# Fitting a nanobody to a helical patch of a DUF4936 protein

A small nonpolar patch ringed by polar side chains poses a double problem: a binder must cover it closely without burying charges or hydrogen-bonding groups that lack partners. Our target, a DUF4936 domain-containing protein from Betaproteobacteria, presents such a patch on a helix and the adjoining loop. All structures here are models, and computation, not experiment, decides whether a change strengthens, weakens or maintains binding.

Target sequence: MQTLFVYYKLPVTEHDKWRPQVEAFQNELRQKWSGLSTSLMQRPEATPEGIETWMEIYSHEKGVTQEIMDSIAALAIAHGLPPKRMAEFFIPLR

Starting nanobody: DVQLQESGGGLVQAGGSLRLSCAASGSISRFTVMGWWRQAPGKEREFVARIEKDGGTLLADSVKGRFTISIDSAENTLALQMNRLKPEDTAVYYCFAVDDKPYWGQGTQVTVSS

Folding the sequences together gives this model.
């Protein structure tokens, strides 16, 4: 079952700006997709230049389908989230 | 499948105004959100504005008070009124629309000379 990881970099000075927007975005996704689980995490330390790395994690009992991926992309655009978002799929270790 | 087409871009002097339009090949009433992103040379795309099906709007801080987003249901178009333009507003402006998935226009160039 595929789990989707979406990550990007942000200045520490923008942390408080983006956090509530990403949380609202993830809340809207959970309301739209019954059984969708979401998390929002970050690397423990910012770089010396003051750059954080955030990780959004999405899982669903049937895996993250193309419909869910399309919905995540659509709502990210509609919410005006930072556009340079990297996405990768992982499965449980075999 | 939906196609979006922007128009109204061009060259304008600082302090001037432009009105962008975005036409959809199907009824825009199907979309829950429509809006605009822009991309300046050498920069990432930047959110500009959105309008929701219920009429709710959101504008980026950099354009609040200068830009207005609207829907003309009779013309089946989305519009962006851009006033008091600055050289920093120079970019390719992309229309977007959202239902179950995202749709993008091809972009229209806006150039603001100082």
């Amino acid at each position: 079952m595929q789990t989707l990881f979406v990550y990007y970099k942000l200045p520490v000075t923008e942390h408080d700006k983006w956090r509530p927007q990403v949380e609202a975005f993830q809340n809207e996704l959970r309301q739209k997709w019954s059984g969708l689980s979401t998390s929002l995490m970050q690397r423990p330390e910012a770089t010396p230049e003051g750059i954080e790395t955030w990780m959004e994690i999405y899982s669903h009992e049937k895996g993250v389908t193309q419909e869910i991926m399309d919905s995540i992309a659509a709502l990210a655009i509609a919410h005006g989230l930072p556009p340079k978002r990297m996405a990768e799929f992982f499965i449980p270790l075999r | 499948d939906v196609q979006l087409q922007e128009s109204g871009g061009g060259l304008v002097q600082a302090g001037g105004s432009l009105r962008l339009s975005c036409a959809a090949s199907g009824s825009i009433s199907r979309f829950t959100v429509m809006g605009w992103w822009r991309q300046a040379p050498g920069k990432e795309r930047e959110f500009v504005a959105r309008i929701e099906k219920d009429g709710g709007t959101l504008l980026a801080d950099s354009v609040k008070g200068r830009f207005t987003i609207s829907i003309d249901s009779a013309e089946n178009t989305l519009a962006l009124q851009m006033n008091r333009l600055k050289p920093e507003d120079t970019a390719v402006y992309y229309c977007f629309a959202v239902d179950d998935k995202p749709y993008w226009g091809q972009g229209t160039q806006v150039t603001v000379s100082s």

Numbering runs sequentially along each chain, without an antibody scheme. The nanobody's CDR3 residues Phe96, Val98 and Pro102 cover target Ala74, Ile77 and Ala78. Its framework contributes Trp37, Glu44, Phe47 and Trp104, which between them reach target Ile77, Gly80, Pro83 and Lys84.

Each design is built on and compared with the template, the best design so far. All changes are in the binder.

## R50S, F96I, K101I and P102S

In the template, Arg50 hydrogen-bonds to the backbone of target Ala78. Phe96 covers target Ile77 and Ala78, Lys101 meets Asp70, and Pro102 rests on Ala74 and Ile77. Replacing all four brings a large predicted loss. No reliable pose emerges, perhaps because so many contacts are disturbed together.

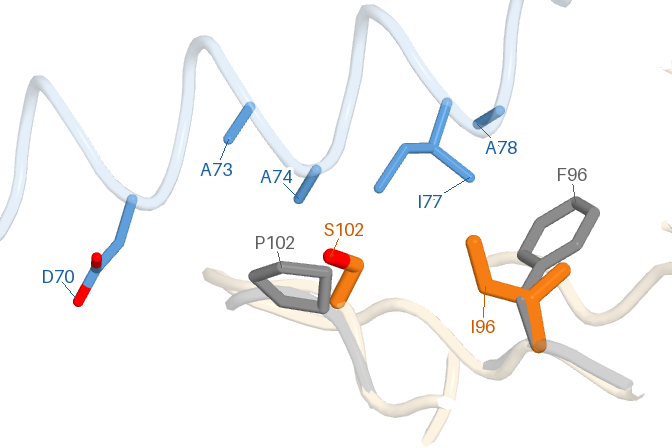
P102S and F96I, overlaid on the template's pose near target Ala74, Ile77 and Ala78, with old side chains gray, new ones orange and target residues blue. Dashes in these pictures mark polar contacts in a single prediction; the discussion ignores those that don't recur across predictions.

## R50I and D99N

Arg50 supplies the bond to target Ala78, while Asp99 only grazes target Lys32. The design ranks far lower, and its placement is uncertain. Isoleucine's side chain cannot donate a hydrogen bond and asparagine removes a charge; either could matter.

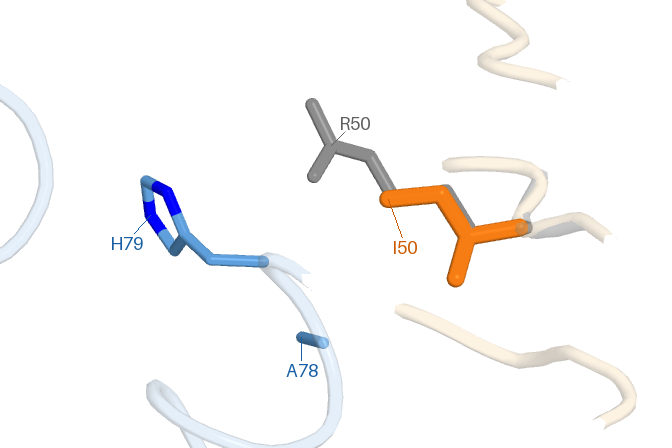
R50I, overlaid on the template's pose beside target Ala78 and His79.

## R50S, V98I, D100E and P102L

Alongside Arg50 and Pro102, this design alters Val98, which sits on target Ala74, and Asp100, which brushes target Lys32, Asp70 and Ser71. The combination is predicted to be very harmful. With no dependable pose, we cannot separate the loss of arginine from possible crowding in CDR3.

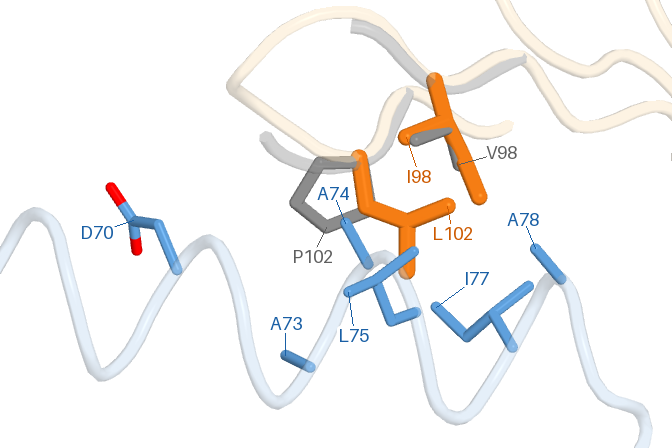
P102L and V98I, overlaid on the template's pose along target Ala74, Ile77 and Ala78.

## F96W, V98A, D100E and K101V

These CDR3 positions line the target helix, from Lys101 and Asp100 near its Asp70, through Val98 on Ala74, to Phe96 on Ile77 and Ala78. A large predicted loss follows. The model finds no convincing arrangement, although Arg50 is retained, so CDR3 changes alone can apparently upset the fit.

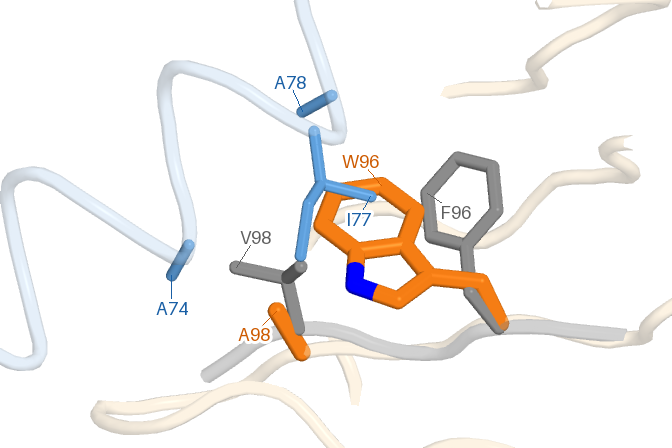
F96W and V98A, overlaid on the template's pose by target Ala74, Ile77 and Ala78.

## F96W, V98M, D100Y and P102I

Phe96, Val98 and Pro102 cover the target's nonpolar patch, with Asp100 at its edge. Enlarging all four ranks far lower. The pose is unresolved, but excess bulk is a plausible cause, since a helix face bearing alanines may offer little depth to fill.

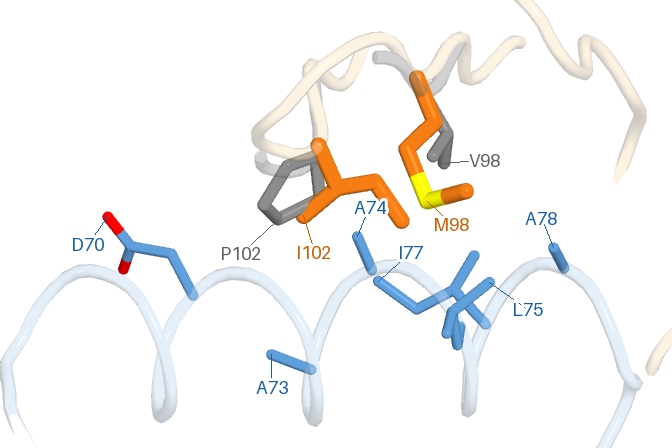
P102I and V98M, overlaid on the template's pose near target Ala74, Ile77 and Ala78.

## V33I, F96W, D100T and P102Q

Val33 in CDR1 touches target Ala78; the other three are the same CDR3 residues on and beside the patch. This set is predicted to be harmless, ranking about level, and the template stays.

The nanobody adopts a different pose. Ile33 meets target Ala74 and Leu75, Trp96 keeps only Ala78, Gln102 rests on Ile77, and Thr100 grazes it. Repositioning may be what accommodates the larger ring.

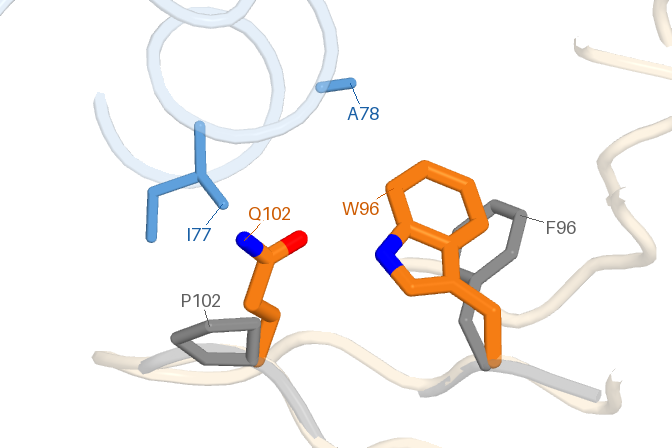
P102Q and F96W by target Ile77 and Ala78, with the old binder overlaid on the new pose.

## F96M and P102A

Phe96 and Pro102 share target Ile77, and reach Ala78 and Ala74 respectively. The pair ranks lower and yields no trustworthy pose. Both substitutions replace a ring with something more flexible, which may loosen the packing.

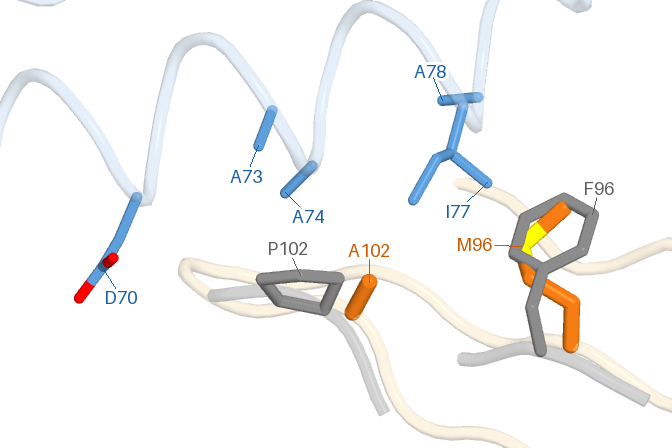
P102A and F96M near target Ala74, Ile77 and Ala78.

## T32E and E52R

Neither Thr32 in CDR1 nor Glu52 in CDR2 has a steady target contact. The result is a predicted gain, and this design becomes the template.

Arg52 forms a salt bridge with target Glu28, while Glu32 has no steady partner. Turning likely repulsion into attraction could explain the gain, though the changes are not tested separately. Arg50 loses its bond to target Ala78, so that bond appears dispensable here.

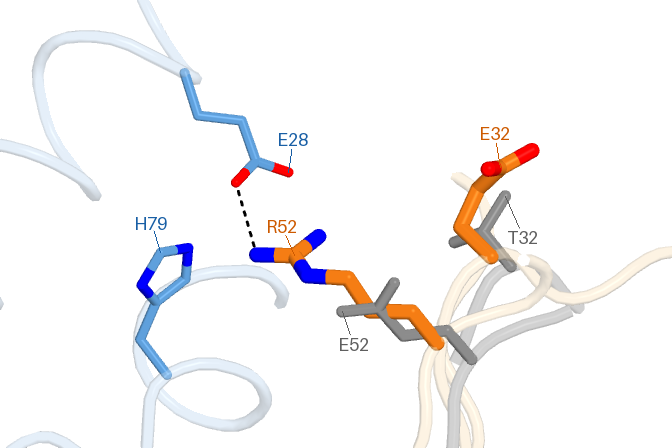
E52R and T32E, with target Glu28 and His79.

## D100G

Asp100 lies at the fringe of target Lys32, Asp70 and Ser71. Removing its side chain is predicted to be helpful, and Gly100 is carried forward.

Glycine only skims target Asp70, Ser71 and Ala74, but elsewhere binder Glu32 now pairs with target Lys32, and binder Lys101 settles against Asp70. Removing a competing negative charge, or freeing the loop's backbone, may permit these contacts.

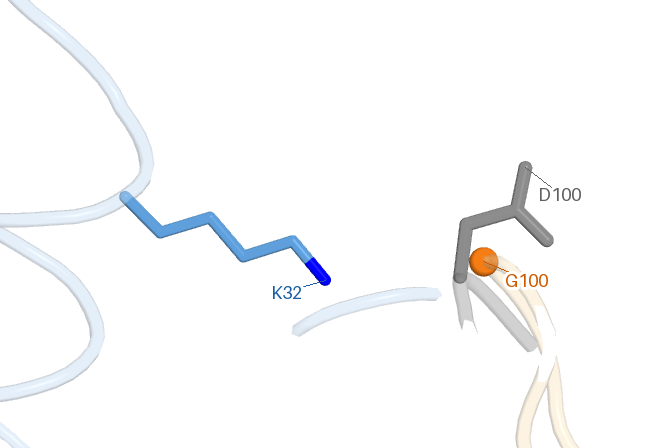
D100G, with target Lys32.

## V98P and G100L

Val98 contacts target Ala74, and Gly100 passes lightly over the same helix. This design ranks far lower, with no credible pose. Proline restricts the backbone and leucine adds bulk, so either might distort CDR3.

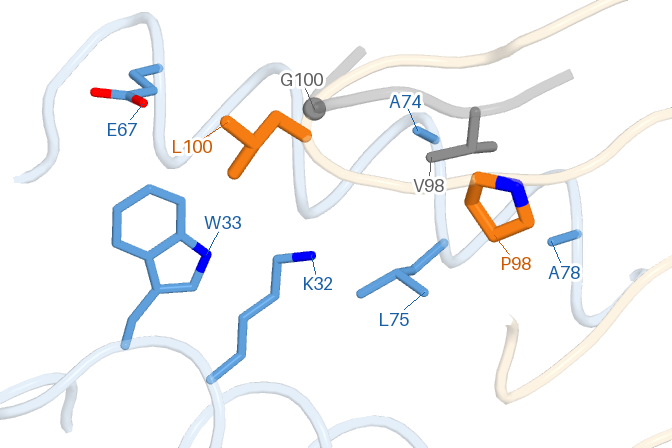
G100L and V98P near target Lys32, Ala74 and Ala78.

## E32N

Binder Glu32 makes the salt bridge to target Lys32. Changing it alone gives a predicted loss. Asn32, shorter and neutral, holds no steady contact, which suggests that the charge pair contributes to binding.

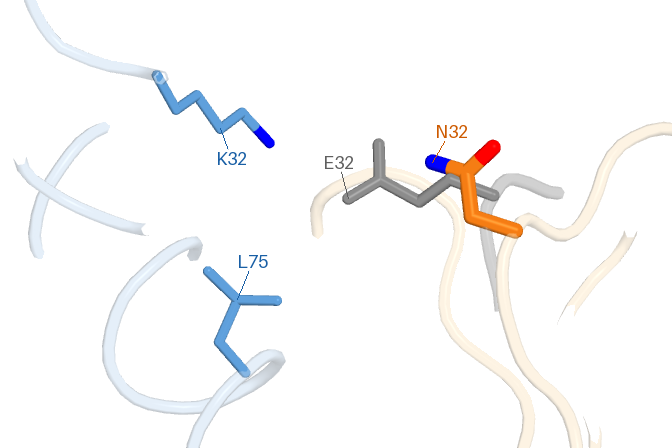
E32N beside target Lys32 and Leu75.

## I28V and V33I

In CDR1, Ile28 makes no lasting target contact, while Val33 touches target Ala78. The design ranks higher and becomes the template. Val28 still lacks a partner, and Ile33 stays on Ala78. Its extra carbon may tighten the packing, but an indirect effect of Val28 cannot be excluded.

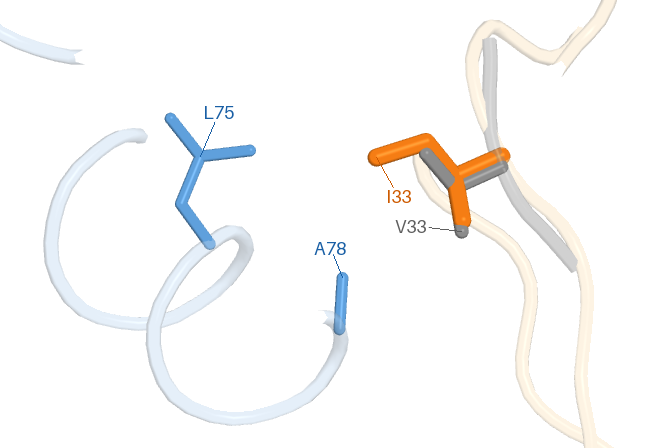
V33I beside target Leu75 and Ala78.

## F96Y

Phe96 lies against target Ile77 and Ala78. Adding a hydroxyl to its ring is predicted to be very harmful, and no firm pose remains. The hydroxyl may be hard to accommodate in this nonpolar contact without shifting the binder.

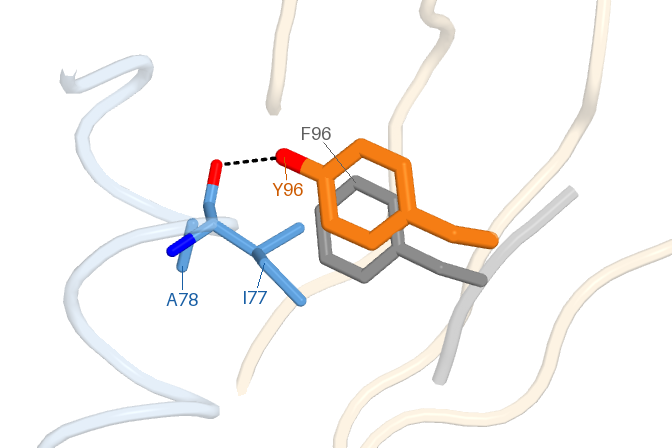
F96Y against target Ile77 and Ala78.

## G56A

Gly56 in CDR2 has no consistent target contact. Alanine is predicted to be harmless, with essentially the same rank, so the template keeps glycine. The added methyl group finds no partner either, which probably explains the indifference.

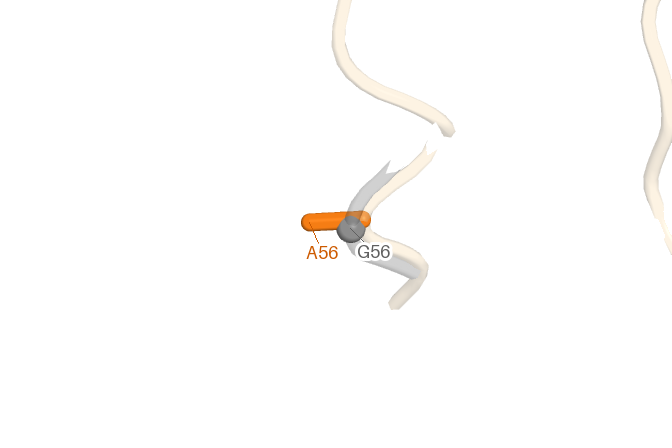
G56A, with no target residue near enough to draw.

## R52Y and L58A

Arg52 pairs with target Glu28, and Leu58 leans on target His79. Replacing both produces a large predicted loss. Tyr52 hydrogen-bonds to Glu28 but offers no charge, and Ala58 loses steady contact. Weakening both CDR2 attachments is the likely cause, in unknown proportions.

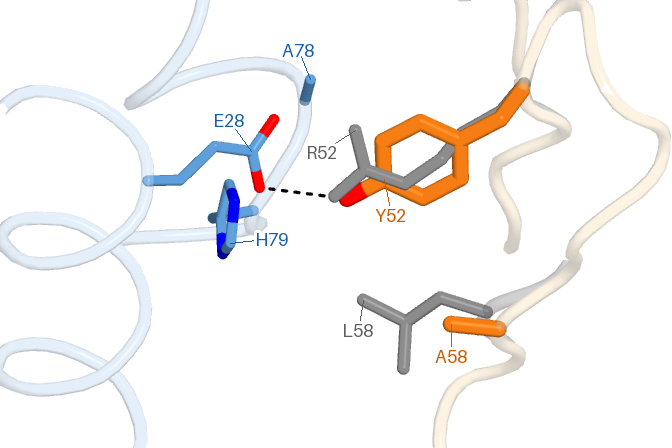
R52Y and L58A near target Glu28, Ala78 and His79.

## T57I, L58K, D99R and P102A

Thr57 and Asp99 lack steady contacts, Leu58 touches target His79, and Pro102 covers target Ala74 and Ile77. The design ranks higher, and all four changes enter the template.

Lys58 hydrogen-bonds to target Gln21 and the backbone of His79. Ala102 keeps only Ala74, while Ile57 and Arg99 have no steady partners. Lysine's reach and hydrogen bonding offer a plausible explanation, though its contribution is not isolated.

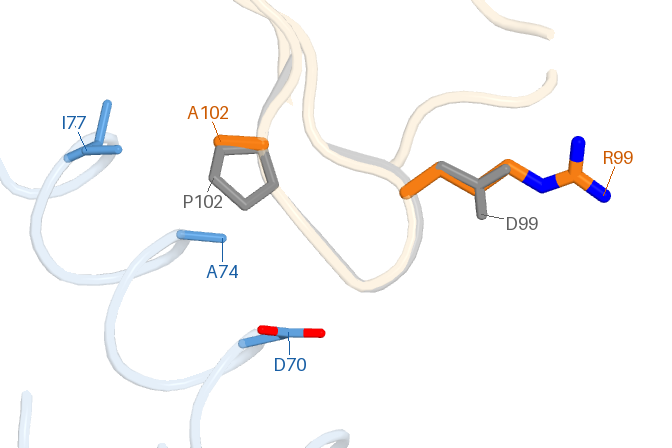
P102A and D99R near target Asp70, Ala74 and Ile77.

## F96Y on the updated template

Phe96 still covers target Ile77 and Ala78. Tyrosine here ranks far lower, and the template is retained.

Tyr96 touches Ala78 and hydrogen-bonds to its backbone, but leaves Ile77. Binder Phe47 and Arg50 gain contacts with target His79, including a hydrogen bond from Arg50. Meanwhile binder Trp37 loses target Pro83, and Lys101 loses Asp70. Satisfying the hydroxyl seems to cost more in packing than the new bonds repay.

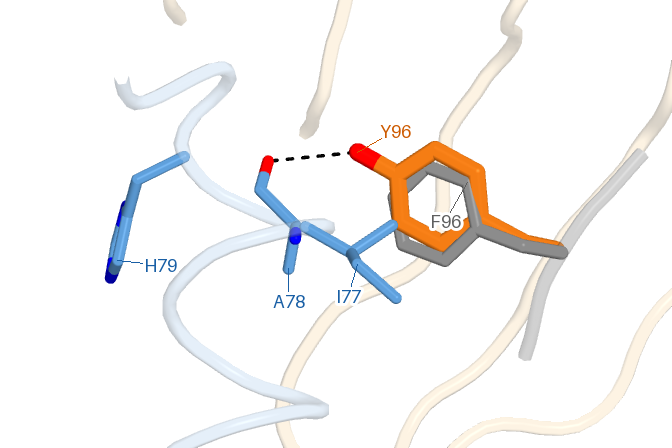
F96Y near target Ile77, Ala78 and His79.

## What this target asks of a binder

The best design overall carries I28V, T32E, V33I, E52R, T57I, L58K, D99R, D100G and P102A. It ranks far higher than the start, and its interface is predicted with confidence.

Final nanobody: DVQLQESGGGLVQAGGSLRLSCAASGSVSRFEIMGWWRQAPGKEREFVARIRKDGGIKLADSVKGRFTISIDSAENTLALQMNRLKPEDTAVYYCFAVRGKAYWGQGTQVTVSS

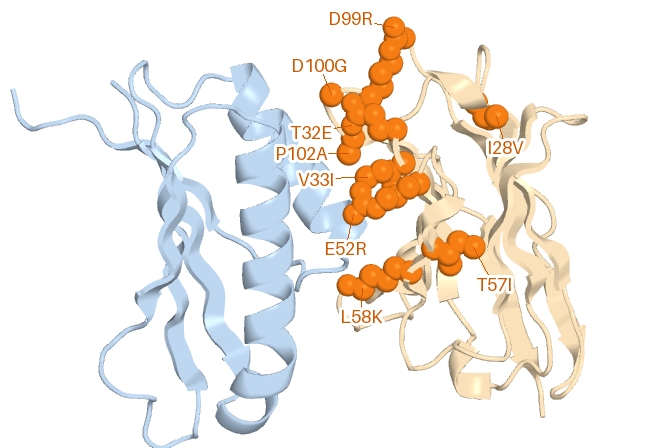
The whole final complex, with the target pale blue, the binder pale orange and side chains that differ from the start as orange spheres.

The predictions favor a closely fitted nonpolar center. Binder Phe96 covers target Ile77 and Ala78, Ile33 meets Ala78, and the compact Val98 and Ala102 meet Ala74. Framework aromatics, never varied here, extend this surface: Trp37 and Trp104 on Ile77, Phe47 on Gly80, and Trp37 also on Gly80 and Pro83, with a hydrogen bond to the Ile77 backbone.

At the rim, they favor complementary polar groups. Binder Glu32 and Glu44 pair with target Lys32 and Lys84, binder Arg52 pairs with Glu28, and Lys58 bonds to Gln21 and the His79 backbone. Binder Lys101 lies against Asp70, and glycine is preferred to aspartate at position 100.

The clearest things to avoid, by these predictions, are tyrosine at binder position 96 and a neutral asparagine in place of Glu32. Combined changes also caution against enlarging several CDR3 residues at once or giving up both CDR2 contacts at positions 52 and 58.